# Nanobody changes at the interface with BACOVA_02650

The target is the IPT/TIG domain of the Bacteroides ovatus protein BACOVA_02650.

Target sequence: PVVTAVSSTMPVVGSTVTITGQNFIEVSRVNINGEFDIPVGDITTSNTFDEISFVLPQAPTQSGHISVTAIGG

Starting nanobody, numbered sequentially along the chain: QVQLVESGGGLVQPGGSLRLSCAASGFTLSDYLNSWVRQAPGEGFEWVSSIDDDGTTHDGDSAKGRFTTSRDDAKNTLYLQMSNLQPEDTGVYYCATRYSSYYRGRFLSWGQGTQVTVSS

Co-folded model of the target and the binder:
Amino acid sequence: PVVTAVSSTMPVVGSTVTITGQNFIEVSRVNINGEFDIPVGDITTSNTFDEISFVLPQAPTQSGHISVTAIGG
Amino acid sequence: QVQLVESGGGLVQPGGSLRLSCAASGFTLSDYLNSWVRQAPGEGFEWVSSIDDDGTTHDGDSAKGRFTTSRDDAKNTLYLQMSNLQPEDTGVYYCATRYSSYYRGRFLSWGQGTQVTVSS
Repeated sequence: PVVTAVSSTMPVVGSTVTITGQNFIEVSRVNINGEFDIPVGDITTSNTFDEISFVLPQAPTQSGHISVTAIGG
Repeated sequence: QVQLVESGGGLVQPGGSLRLSCAASGFTLSDYLNSWVRQAPGEGFEWVSSIDDDGTTHDGDSAKGRFTTSRDDAKNTLYLQMSNLQPEDTGVYYCATRYSSYYRGRFLSWGQGTQVTVSS
């Protein structure tokens, strides 16, 4: 998959984070800053596979990097 | 027992056309989001196009202007009409279904795939 945007680089706990990209096919992992994963059951993917969203369950220690693992290229 | 079976792939020259079919059994296609997804050798999967339960179609960048997705509800069959095929379109084409609601984003069923080869 390819990530092209996120709704915020400094989200608050309990807010919805939206990630825009391409080929979010069979998303198996979303990792925040190498610090924690979003439970797979809490992740939604758009019908056009260009957007995923989740509620942020805990605060990262720093802003920055979101990693998405999926079978899409 | 739920099954999706793709057919219609083959070898075509650049600029050629193919029509892929995906016959569903054990469930009704129009209750779900139906998608065409492809995989080129050595690459990840690419979303090609979808048709949702109300018949609305959505095209990925690779399909716009060249491919048309349709569904015949009476035959419970999904179609992909491909035109102006290029070598970059070579790959295995799969049909897959999932719930239209956005929970998890996982496909419930996949076909076995049909090979499309575009070569001079």

All structures and binding outcomes here are computer predictions, not measurements.

## CDR1 and the middle of CDR3

Trial 1 changes S to I at position 35 and Y to I at position 103. The predicted verdict is neutral. Binder I35 settles against target F49, and I103 against target I43 and T44, with a backbone hydrogen bond to T44. The old residues only graze these sites, yet the closer fit brings no evident benefit.

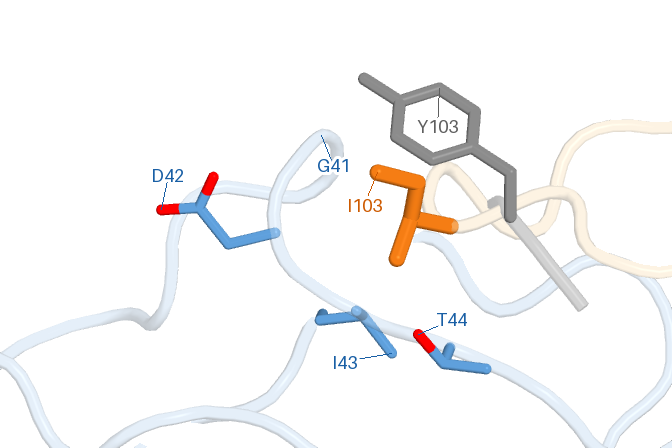
Y to I at position 103 beside target G41 to T44, with the old side chain gray, the new one orange and target residues blue. Only one of the repeated predictions is pictured each time, with dashes for its possible hydrogen bonds; only those that persist from model to model count as bonds in the text.

Swapping in S to T at position 35, Y to G at 103 and R to I at 104 is expected to leave binding about the same. Binder T35 rests on target F49, while positions 103 and 104 stay loosely placed near target I43, suggesting that neither large side chain contributes much here.

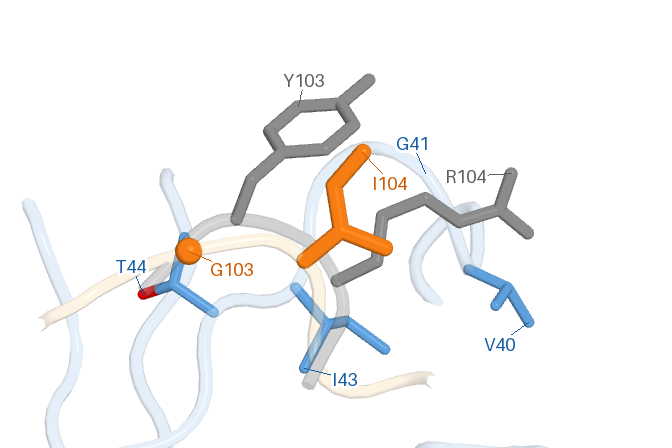
Y to G at position 103 and R to I at 104, with target V40, I43 and T44.

Relative to the current lead, still the starting design, L to Y at position 33 with Y to L at 102 is predicted to bind similarly. Binder Y33 lies against target N47 as leucine does, and position 102 gives up only a marginal contact with target T44.

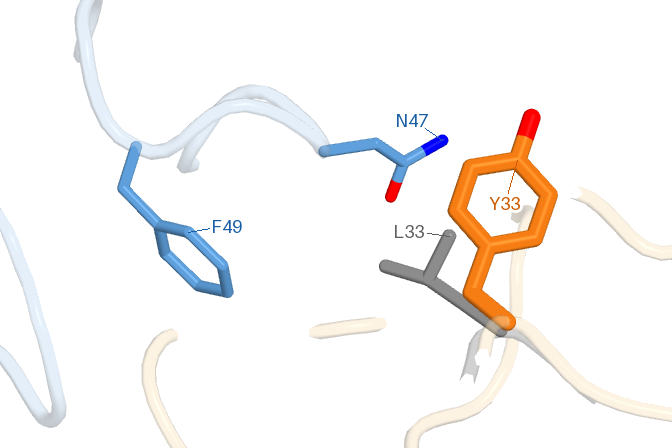
L to Y at position 33, with target N47 and F49.

S to R at position 100 and G to S at 105 leave the modelled interaction essentially unchanged. Binder positions 98 and 100 both lose hydrogen bonds to target N47, and S105 only brushes the target. The contacts do not explain why these losses are tolerated.

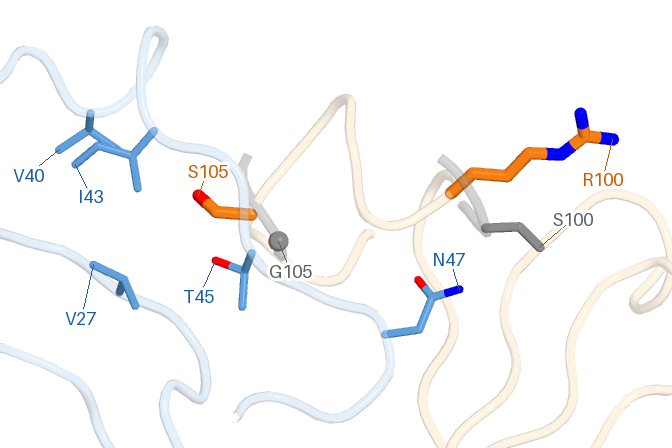
S to R at position 100 and G to S at 105, with target V27, I43, T45 and N47.

## CDR3 from base to tip

Trial 5 changes R to E at position 98 and S to K at 100. The computed result is a loss. In the lead, binder R98 hydrogen-bonds to target N47 and the T45 backbone and lies against F49. Glutamate is shorter and cannot donate those bonds, a plausible cause, though the variant's pose is uncertain and K100 may contribute.

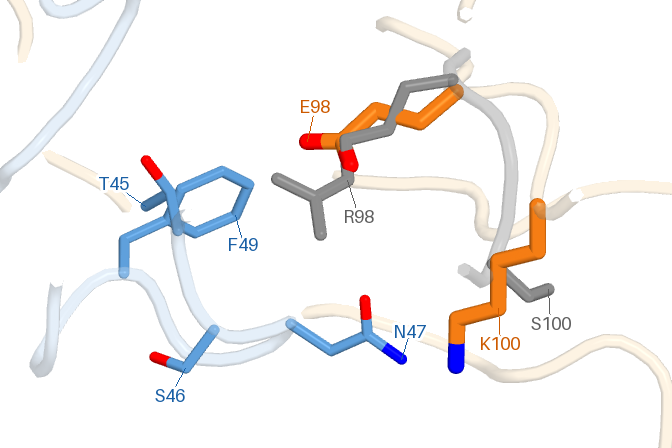
R to E at position 98 and S to K at 100, laid onto the earlier pose with target T45, N47 and F49.

Introducing S to Y at position 101 and Y to W at 102 is expected to give an equally good binder. The original residues make little target contact, which may explain the tolerance, but the new rings cannot be placed reliably.

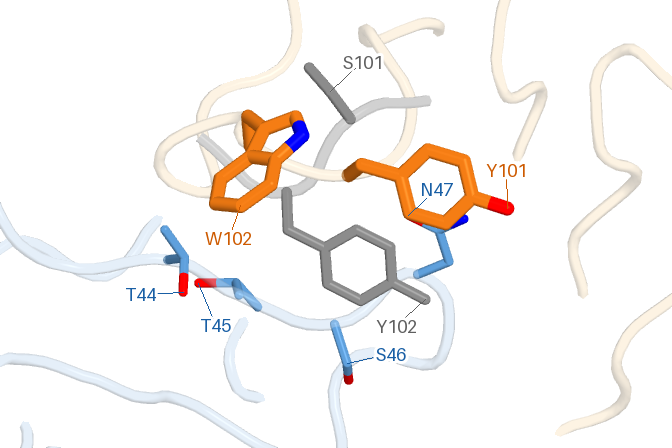
S to Y at position 101 and Y to W at 102, with target T44 to N47.

Against the current lead, S to G at position 50 with R to K at 104 is predicted to bind about as well. Binder S50 only skims target N47 and F49, and R104 skims target I43 and T45, so little appears to be at stake. The variant's own contacts are uncertain.

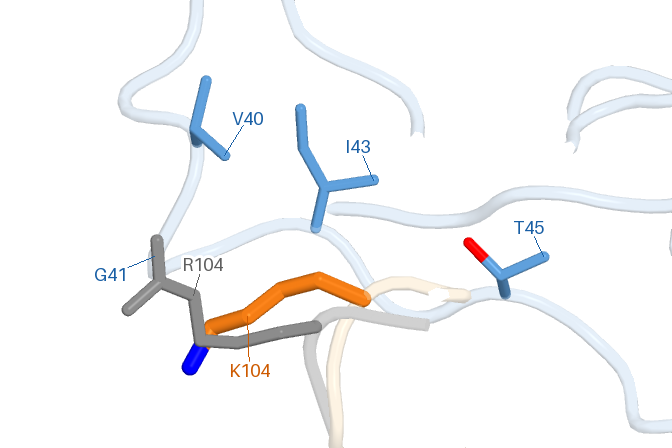
R to K at position 104, with target V40, I43 and T45.

R to P at position 98 and F to Y at 107 weaken the predicted interaction. Proline removes the arginine's hydrogen-bond donors and constrains the backbone. Tyrosine adds a hydroxyl where binder F107 lies against target I25, E26 and F49. With no dependable pose, either could be responsible.

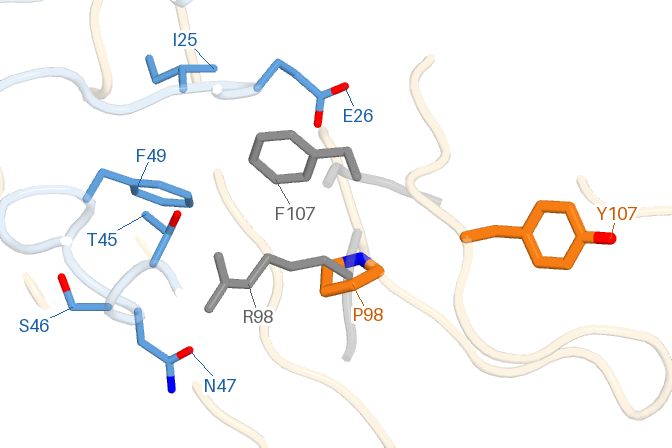
R to P at position 98 and F to Y at 107, laid onto the earlier pose with target I25, E26, N47 and F49.

Trial 9 changes Y to H at position 102 and R to H at 106, with a neutral predicted outcome. The replaced residues sit at the fringe of the interface, near target T44 and E26 respectively. Where the histidines lie is unresolved.

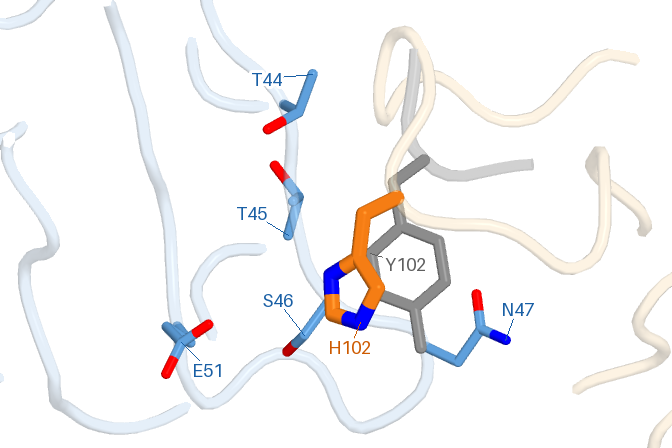
Y to H at position 102, with target T44 to N47 and E51.

Swapping in S to G at position 101 and R to T at 104 is expected to make a stronger binder. Binder G101 gains a backbone hydrogen bond to target N47, and the compact T104 fits against target I43 and T44. Binder S100 also gains a bond to target N47, and Y102 one to target E51. Glycine's flexibility may let the loop settle closer, though neither change is tested alone. Both carry forward into the new lead.

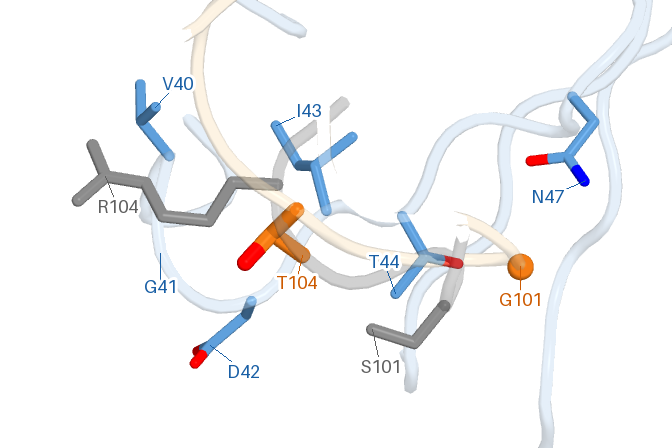
S to G at position 101 and R to T at 104, with target I43, T44 and N47.

Relative to this lead, G to Q at position 101 with Y to F at 102 is predicted to bind worse. Glutamine may restrict the loop, and phenylalanine lacks the hydroxyl that presumably bonds to target E51. Both explanations are tentative because the pose is unclear.

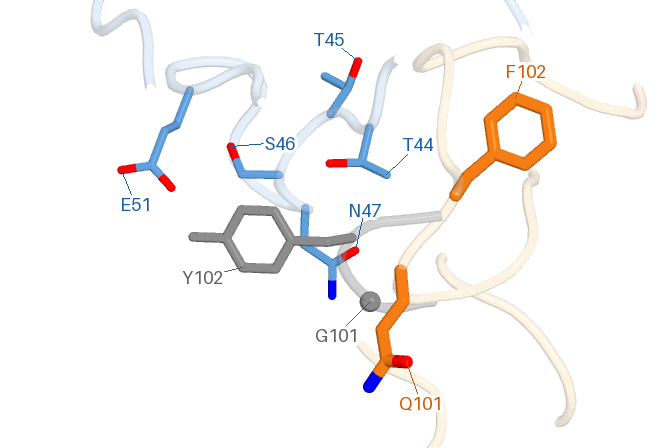
G to Q at position 101 and Y to F at 102, laid onto the earlier pose with target S46, N47 and E51.

S to V at position 50 and Y to N at 102 weaken the modelled interaction, and no reliable pose emerges. Asparagine may be too short to replace binder Y102 against target S46 and E51, contacts absent when this position tolerated changes earlier. Valine also puts a nonpolar branch near target N47.

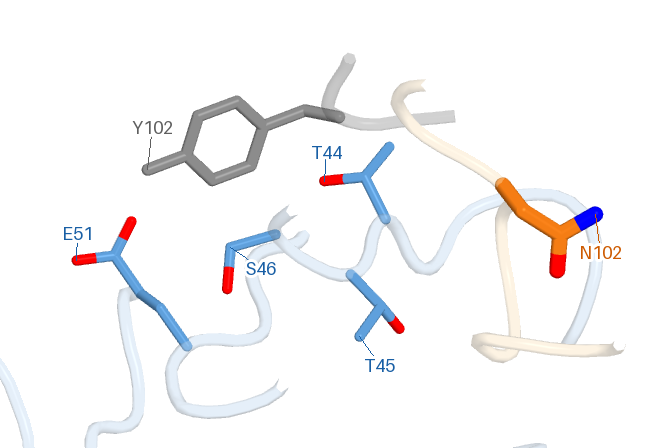
Y to N at position 102, laid onto the earlier pose with target T44, S46 and E51.

Trial 13 changes R to G at position 98 and F to N at 107. The predicted verdict is a large loss. Both original side chains lie against target F49, and binder R98 also bonds to the target T45 backbone. Removing both probably leaves F49 poorly covered, although the variant cannot be positioned with confidence.

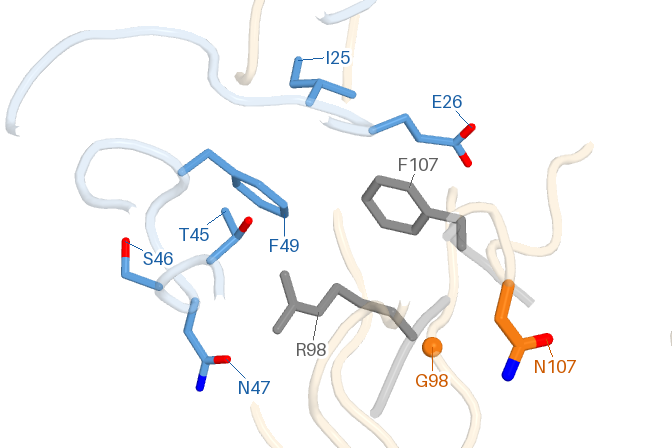
R to G at position 98 and F to N at 107, laid onto the earlier pose with target E26, T45 and F49.

## CDR1, CDR2 and CDR3 around target N47 and F49

Introducing L to H at position 33 and S to L at 35 is expected to give a weaker binder. Binder L33 rests on target N47, and S35 is just within reach of target F49. Bulky replacements at both positions were tolerated in the starting design, and the uncertain pose leaves this loss unexplained.

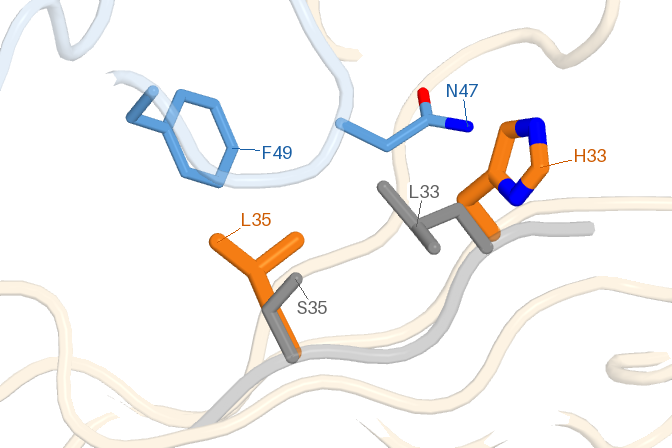
L to H at position 33 and S to L at 35, with target N47 and F49.

Compared with the current lead, S to M at position 50, G to N at 101 and F to N at 107 together are predicted to bind worse. The variant lacks the ring that meets target E26 and F49, and the glycine that bonds to target N47. Its pose is undetermined, and the three effects cannot be separated.

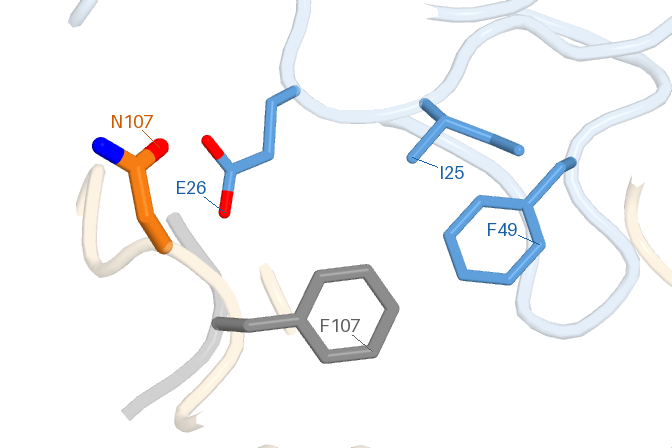
F to N at position 107, with target I25, E26 and F49.

S to D at position 35 and S to H at 50 greatly strengthen the predicted interaction. Binder H50 reaches far enough to lie against target N47, while D35 remains in only faint contact with target F49. Binder R98 moves its backbone-directed bond from target T45 to N47, and binder Y103 settles on target T44. Binder L33 and H58 loosen from target N47 and T48. The gain may come from this regrouping of polar side chains around target N47, and both changes enter the lead.

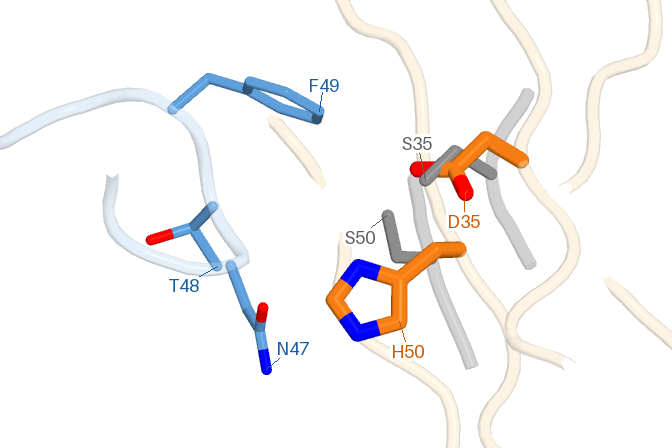
S to D at position 35 and S to H at 50, with target N47, T48 and F49.

Trial 17 changes H to Q at position 58, Y to P at 99 and L to S at 108. The computed result is a gain. Binder Q58 sits against target T48, which the histidine only grazes. Positions 99 and 108 have no lasting target contact before or after, but could influence the shape of CDR3, so glutamine cannot take sole credit. All three carry forward.

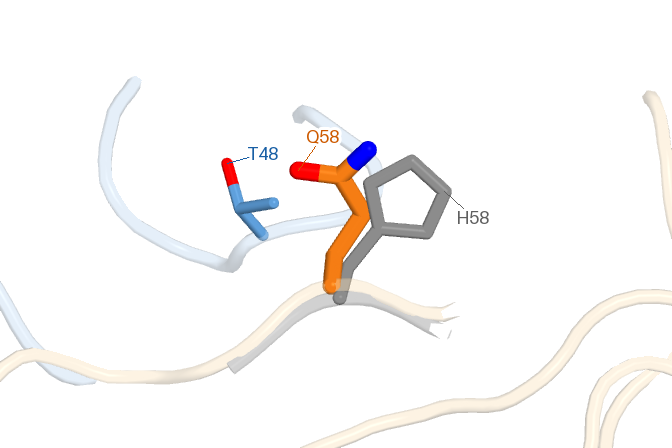
H to Q at position 58, with target T48.

Swapping in H to F at position 50 and G to Y at 105 is expected to make a much weaker binder. Binder F50 still lies against target N47 but cannot form the histidine's hydrogen bond to its backbone. Binder Y105 loses the glycine's backbone bond to target E26. Contacts from binder D61 to target Q22 and from binder Y103 to target N47 also disappear. The added rings apparently fail to compensate for the lost bonds.

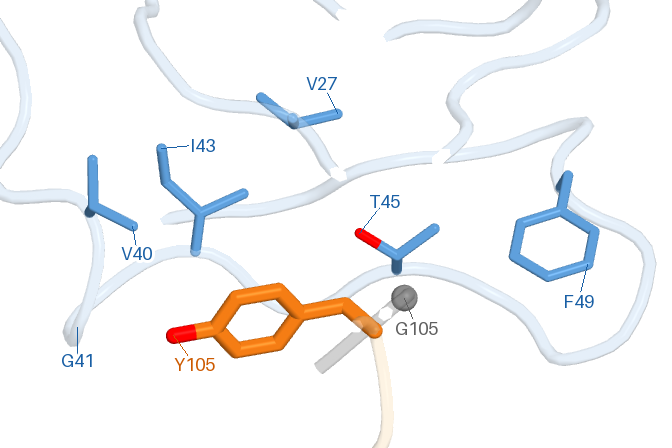
G to Y at position 105, with target V27, I43, T45 and F49.

## The whole interface

The best design is that of trial 17, carrying D35, H50, Q58, P99, G101, T104 and S108. It is predicted to bind far better than the start, with moderate confidence in the modelled interface.

Final sequence: QVQLVESGGGLVQPGGSLRLSCAASGFTLSDYLNDWVRQAPGEGFEWVSHIDDDGTTQDGDSAKGRFTTSRDDAKNTLYLQMSNLQPEDTGVYYCATRPSGYYTGRFSSWGQGTQVTVSS

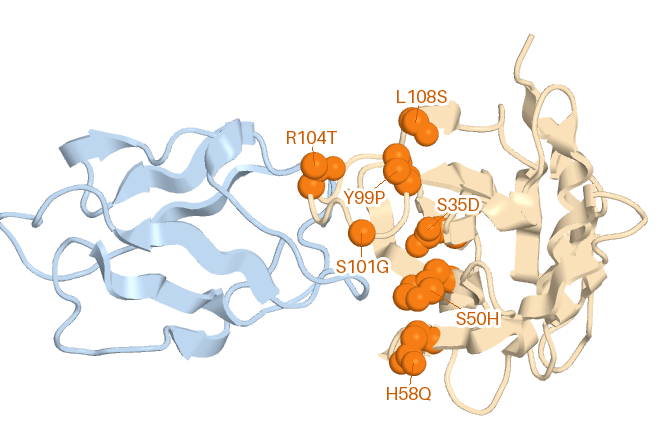
The final complex, with the target pale blue, the binder pale orange and side chains that differ from the start as orange spheres.

The predictions favor a binder that meets the target's loops with hydrogen bonds around N47 and E26 and aromatic packing on F49. At target N47, they favor side chains that both pack and donate hydrogen bonds: R at binder position 98, and H at 50, introduced together with D35. Binder F107 covers target I25 and F49, Q58 meets target T48, and Y103 lies on target T44 and N47. Binder G105 bonds to the target E26 backbone, while R106 forms a salt bridge with that glutamate. Framework residues complete the surface, although no trial varies them: binder F45 and W110 lie on target I71, and W47 on target T48 and F49.

The predictions also favor small residues at binder positions 101, 104 and 105. They disfavor replacing R98 or F107, and placing nonpolar V, M or F at position 50. Every variant doing so is predicted to bind worse, although always with other changes present. Extra hydrophobic contact at positions 35 and 103 brings no predicted gain.